The target is the DUF2240 family protein from Euryarchaeota archaeon, possibly a single domain of it.

Target sequence: MTSELSKCLSILFRQKGKDVLSEREFVYAVSMDLHWFPPKDAQRLLEISLKKGLLTLNQGLLSPAFELSEDSIQLDYRPPKQMIAAADTGKTRGDNLFLELVRKISASSKLPKKEIVSSINRTQDKMGVDAEVAALVIARGLGIEIGEDIVRVEEEIRCRKQ

Starting binder, a minibinder of 70 residues: SPPSPRERAYMAEIRILLYQAREQRSEERIEVNFEEARAVLDELSPELKRRLQPVVEREMEEIRRAFRNQ

A model of the two together, with the target as the first chain:
């Protein structure tokens, strides 16, 4: 994940052709020029990059604290949707995914959320998998279509474990 | 012919289950994850299942071997 974050920042600075960006330029480039993330997420990316020491801020100008990647010219590059949540190391986005899966399963099955969570816990005990993976297993067993959520879970698990 | 969006999602689920199996601390849990991955394979079209099953089974054997060699 840190390597993906540094790759993302390398591509950003290379695409802009600049060694430094103001905070405003950074947010605008991520959100409006490249269309990678909405402005709030672009601001969060900036904050995380500073916190992890990948960017330095000096007199209003951001610069990379690492040597930019040689392969940063990828015109079709888009960062993973889950990169910001995983880099944050908090459970904010992972917690939201889990709760969303429980809500969807509960609504589709008409079972109480408490019962779904209990089933998830039992599945985790049996299989040793993460809660979101157990939710996918339960949804399949109930015949609930969650194809888009499977891709989101894959991204979350990969971000969490790298 | 390329897999449909639904089939790609199922392929992703198989990858997730094999990834989770690699992290287990017992062969029993590894095999439970493998059983679920096979159940997902059974939901694919016969053509896609035929193409993927040898690949999935090979990876399962690699996971078993890696676990036993720890």

The structures here are computer predictions, and whether a variant counts as better or worse is judged from those predicted interfaces, not from any binding measurement.

The first variant combines two changes, E23I in helix 1 of the binder and N33A in helix 2. It is a far poorer predicted binder than the starting design, which remains the reference. In the reference, Asn33 hydrogen-bonds through its side chain to the backbone of the target's Met127, while Glu23 only grazes the target's Lys161. Ala33 cannot make that hydrogen bond and has little more than a light touch on Met127; Ile23 has no lasting contact. The lost hydrogen bond is a plausible reason for the drop, but the two changes are not separated.

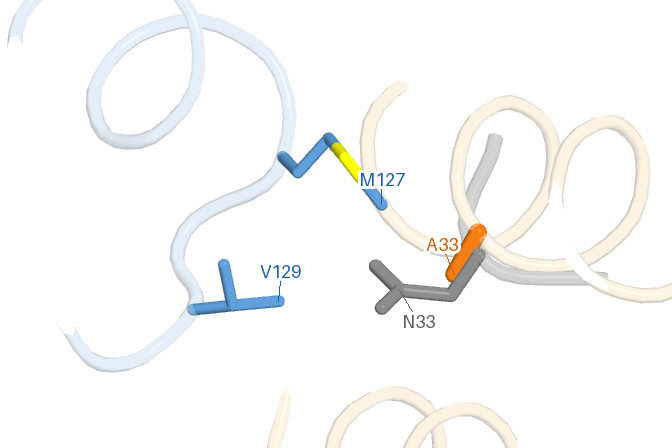
N33A on the binder, with the old side chain in gray, the new one in orange and the target's Met127 and Val129 in blue. Throughout, dashed lines are the polar contacts of just the one model drawn; some don't hold up in repeat predictions, and the text doesn't count them.

The next variant carries E36M, in helix 2 of the binder. Measured against the reference, it is a far poorer predicted binder, so the starting design stays in place. Glu36 lies against the target's Met127 and Val137, and Met36 lies against the same two residues. The change swaps a charged side chain for a hydrophobic one of similar length, yet the listed contacts are identical, and they do not explain so large a loss.

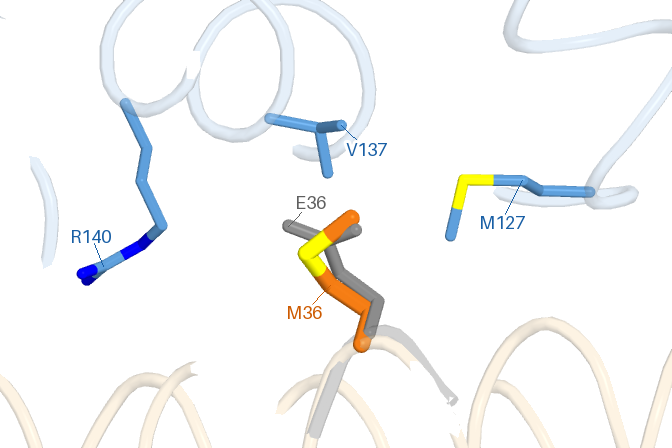
E36M on the binder, shown with the target's Met127, Val137 and Arg140.

V32A shortens a side chain in helix 2 of the binder. This variant is a better predicted binder than the starting design and becomes the new reference. Val32 sits against the target's Lys126 and Met127, and Ala32 keeps both contacts. The neighboring Asn33 now also rests against Met127. A smaller side chain may let the helix fit more closely here, though that is an inference from size alone.

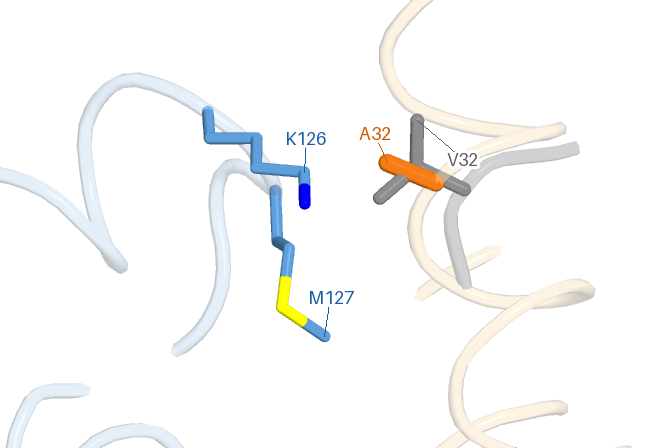
V32A on the binder, shown with the target's Lys126 and Met127.

With Ala32 in the reference, the next variant pairs R15F in helix 1 with N33K in helix 2. It is a far poorer predicted binder, and the reference does not change. Before the changes, the binder's Arg15 forms a salt bridge with the target's Glu154, and Asn33 holds the backbone of Met127 while resting against its side chain. For the variant, the model does not settle on a trustworthy placement, so the new contacts cannot be read. Both changes remove a side chain that had a polar partner, and either or both could be to blame.

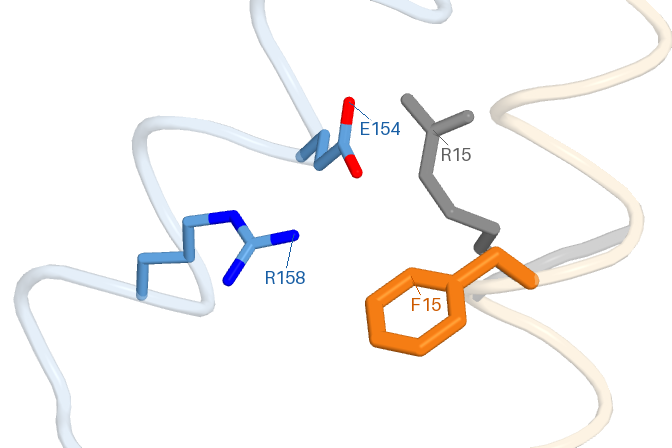
R15F, with the variant laid onto the earlier design's pose, beside the target's Glu154 and Arg158.

E13F in helix 1 and V40I in helix 2 are made together. The pair is a better predicted binder than the reference and replaces it. Glu13 had a salt bridge with the target's Arg140 and lay against Ile150. Phe13 gives up the salt bridge but reaches Leu136, Val137, Arg140, Ile146 and Ile150, while Ile40 stays against Arg140, as Val40 did. A large aromatic side chain probably suits this mostly hydrophobic patch better than a charged one. The much wider contact at position 13 points to Phe13 as the main contributor, but this variant alone cannot prove it.

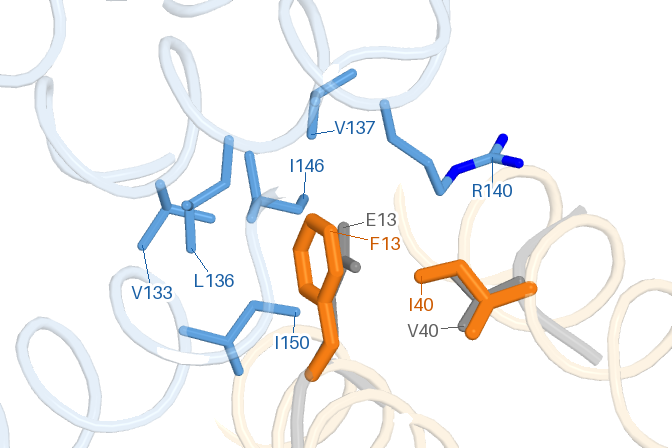
E13F and V40I on the binder, shown with the target's Val133, Leu136, Val137, Arg140, Ile146 and Ile150.

Y10N in helix 1 and E43A in helix 2 are the next pair, built on the reference that now holds Ala32, Phe13 and Ile40. The variant is about as good a predicted binder as the reference, which is kept. Tyr10 lies against the target's Arg140, Ile146 and Ile150, whereas Asn10 only brushes Ile150. Glu43 loses its salt bridge with Arg140 on becoming alanine. Since both contacts can go at no clear predicted cost, neither seems to be a main support of the interface.

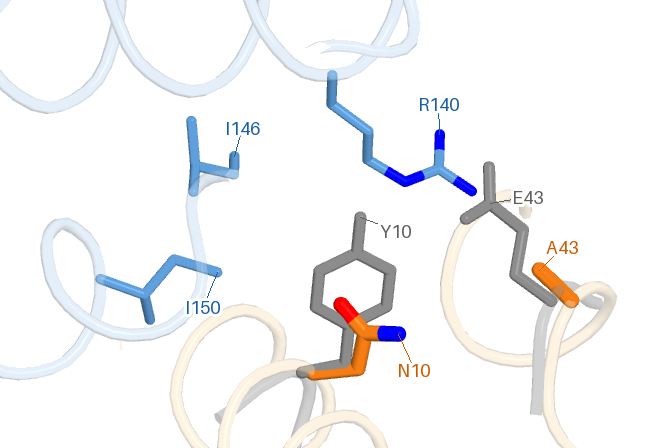
Y10N and E43A on the binder, shown with the target's Arg140, Ile146 and Ile150.

I16W enlarges a side chain in helix 1 of the binder. The variant is a far poorer predicted binder, and the reference stands. Ile16 sits against the target's Val133 and Glu154; Trp16 keeps Glu154, loses Val133 and picks up Ile157. Nearby, the binder's Tyr10 and Phe13 both come away from Arg140, and Tyr19 comes away from Ile157. The likely reason is size: tryptophan appears too bulky for a spot that isoleucine fills.

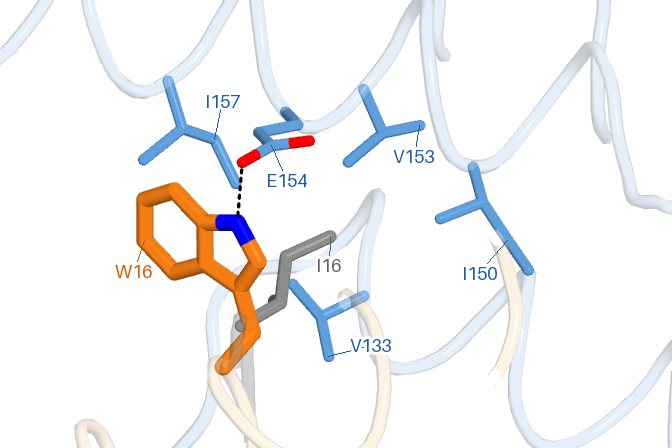
I16W on the binder, shown with the target's Val133, Ile150, Val153, Glu154 and Ile157.

One position along helix 1, L17R puts a positive charge in place of a hydrophobic side chain. It too is a far poorer predicted binder than the reference, which is retained. Leu17 makes only light contact with the target's Met127, Val133 and Val137, and Arg17 rests against Met127 alone. Elsewhere, the binder's Phe13 loses Ile146 and Gln20 loses Val133. A long, charged side chain is probably a bad match for these hydrophobic neighbors.

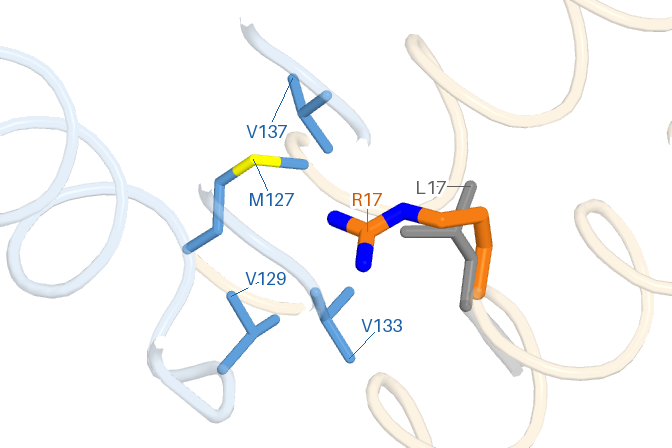
L17R on the binder, shown with the target's Met127, Val129, Val133 and Val137.

R15L, also in helix 1, is about equal to the reference as a predicted binder, and the reference is unchanged. Arg15 has a salt bridge with the target's Glu154; Leu15 has no lasting contact. The salt bridge therefore looks dispensable, perhaps because it lies at the edge of the interface. This also makes its loss an unlikely full explanation for the earlier failure of R15F with N33K.

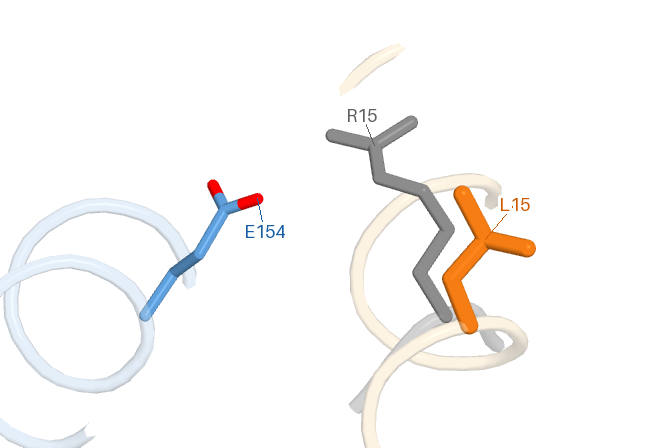
R15L on the binder, shown with the target's Glu154.

A9N and Y19E, both in helix 1, come next as a pair. The variant is a far poorer predicted binder, so the reference holds. Ala9 had rested against the target's Gly147 and Ile150, and Tyr19 against Ile157 and Lys161. Now Asn9 hydrogen-bonds to Asp130 and Glu19 merely grazes Arg140, so the binder seems to sit differently on the target. Asn9 gains hydrogen bonds, but they do not make up for the lost arrangement. Which change disturbs it is not resolved.

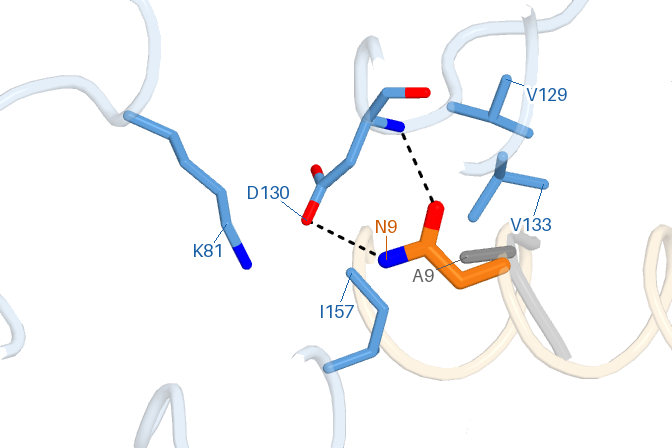
A9N, with the old binder laid onto the new pose, beside the target's Lys81, Val129, Asp130, Val133 and Ile157.

In helix 2, A39V adds a little bulk to the binder. The result is a predicted binder on a par with the reference, which is kept. Both Ala39 and Val39 have only a slight touch on the target's Arg140. The binder's Tyr10 loses its contact with Arg140, again without clear harm. With so little contact at position 39, a small hydrophobic swap would be expected to matter little.

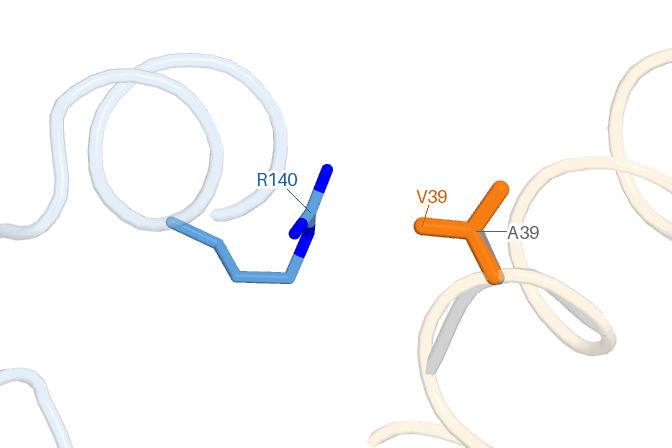
A39V, with the old binder laid onto the new pose, beside the target's Arg140.

Y19K and Q20L, neighbors in helix 1, are changed together. The variant is about as good a predicted binder as the reference, and the reference remains. Tyr19 had lain against the target's Ile157 and Lys161, but Lys19 only skims Lys161, a residue of like charge. Leu20 keeps Gln20's contacts with Val129 and Val133 but not its hydrogen bond to the backbone of Asp130. The predictions thus tolerate losing both the aromatic contact and this hydrogen bond, at least in this combination.

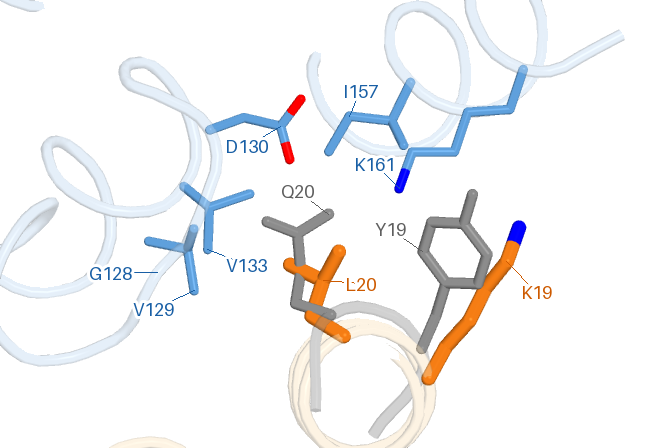
Y19K and Q20L on the binder, shown with the target's Gly128, Val129, Asp130, Val133, Ile157 and Lys161.

E36Q removes the charge at position 36 in helix 2. As a predicted binder, the variant is level with the reference, which stays. In the current reference Glu36 has a salt bridge with the target's Arg140 besides its contacts with Met127 and Val137. Gln36 loses the salt bridge and keeps the other two, so the charge itself does not appear essential.

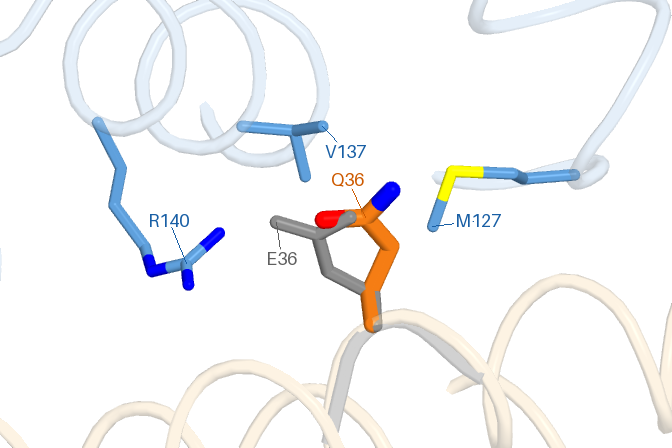
E36Q on the binder, shown with the target's Met127, Val137 and Arg140.

R29K and E36M, both in helix 2, form the next variant. It is about equal to the reference as a predicted binder, and no change is carried forward. Arg29 had a hydrogen bond to the backbone of the target's Asp125 and lay against Met127 and Gly128; Lys29 keeps only Met127. Met36 stays against Met127 and Val137 and also meets Arg140. E36M alone was far poorer in the starting design, so its effect seems to depend on the rest of the binder or on R29K, and the contacts do not show which.

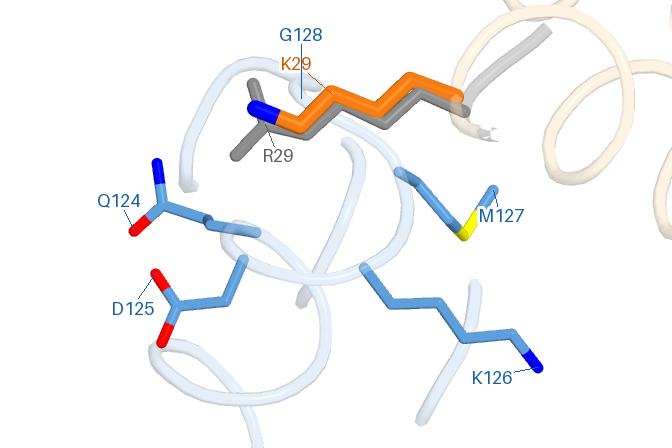
R29K on the binder, shown with the target's Gln124, Asp125, Lys126, Met127 and Gly128.

I16Y returns to position 16 in helix 1. The variant is a poorer predicted binder than the reference, which is kept, though the loss is smaller than with tryptophan. Tyr16 retains the target's Val133, gives up Glu154 and gains Ile157. As with Trp16, the binder's Tyr10 and Phe13 lose Arg140 and Tyr19 loses Ile157. Two large aromatic side chains now do worse than isoleucine here, which supports the inference about size.

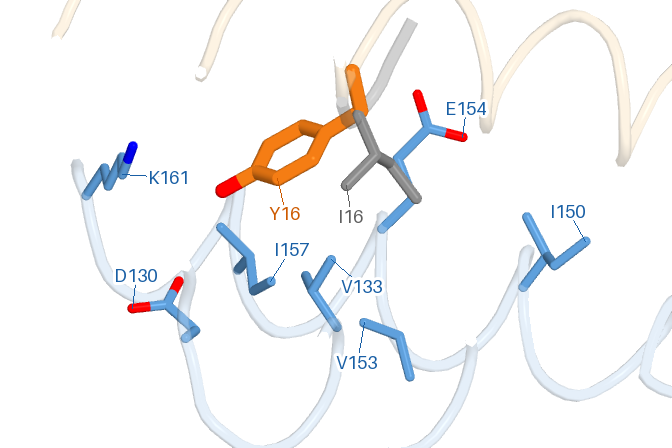
I16Y on the binder, shown with the target's Asp130, Val133, Ile150, Val153, Glu154, Ile157 and Lys161.

E43D shortens an acidic side chain in helix 2. The variant and the reference are about equal as predicted binders, and the reference stays. Asp43 keeps the salt bridge that Glu43 makes with the target's Arg140. With both charge and partner preserved, little difference would be expected.

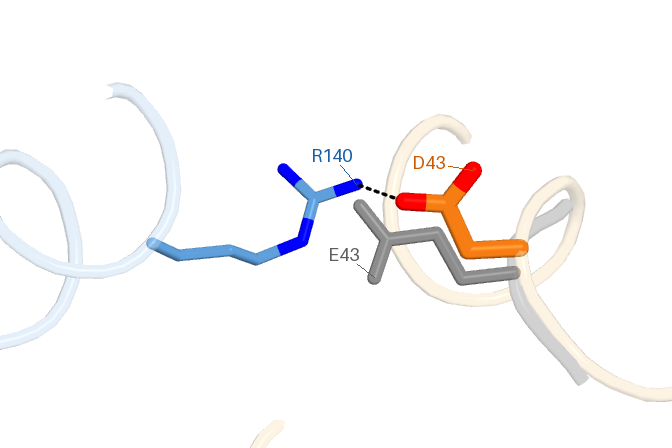
E43D on the binder, shown with the target's Arg140.

Y10Q, in helix 1, is about as good a predicted binder as the reference, which again is kept. Tyr10 touches the target's Arg140, Ile146 and Ile150, while Gln10 has no lasting contact. Here the change stands alone, and it indicates that the aromatic ring at position 10 adds little to the prediction.

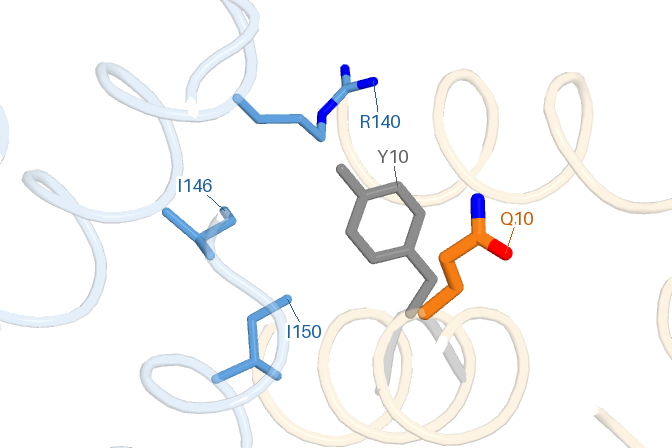
Y10Q on the binder, shown with the target's Arg140, Ile146 and Ile150.

R6A in helix 1 and I40V in helix 2 are tried together. This variant is also about equal to the reference as a predicted binder, and the reference is not replaced. Neither Arg6 nor Ala6 holds a lasting contact, and both Ile40 and Val40 rest against the target's Arg140. Isoleucine at position 40 thus seems to offer little over valine, which strengthens the case that Phe13 brought most of the earlier gain.

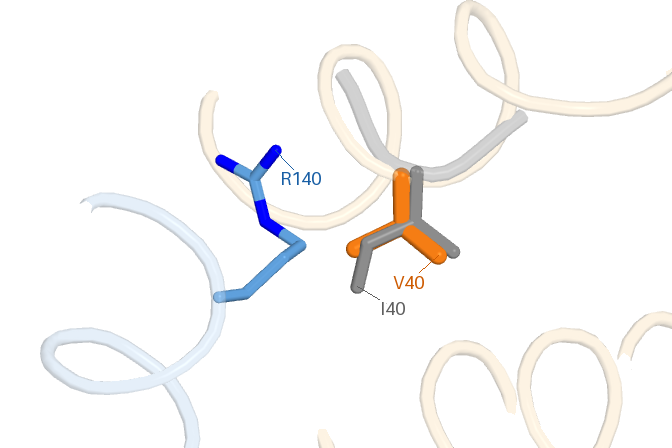
I40V on the binder, shown with the target's Arg140.

The overall best design is therefore the reference that carries V32A, E13F and V40I, and it is a far better predicted binder than the starting design.

Final binder: SPPSPRERAYMAFIRILLYQAREQRSEERIEANFEEARAILDELSPELKRRLQPVVEREMEEIRRAFRNQ

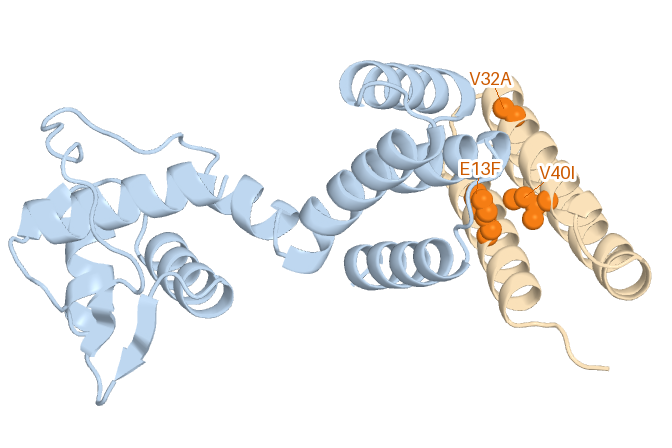
The whole final complex, with the target in pale blue, the binder in pale orange and the side chains that differ from the start as orange spheres.

The predictions favor a binder whose first helix lays a hydrophobic face on this target. Position 13 appears to want a large aromatic side chain against Leu136, Val137, Ile146 and Ile150, although E13F was tested only together with V40I. Position 16 wants isoleucine rather than a bulky aromatic, and position 17 should stay hydrophobic and uncharged. In helix 2, position 32 favors small alanine over valine beside Lys126 and Met127. Asn33, which hydrogen-bonds to the backbone of Met127, is best kept: both variants that replaced it were far poorer, though each carried a second change. The same caution covers A9N with Y19E.

Other positions are more forgiving. Polar side chains at 10, leucine at 15, valine at 39, and alanine or aspartate at 43 all leave the prediction about the same, as do lysine at 19 with leucine at 20, and lysine at 29 with methionine at 36. Position 36 accepts glutamine, but methionine there gave conflicting results. Salt bridges with Arg140 and Glu154 thus look like optional extras, while a well-fitted hydrophobic center matters more. What to avoid is excess bulk at 16, charge at 17 and, more tentatively, the loss of Asn33.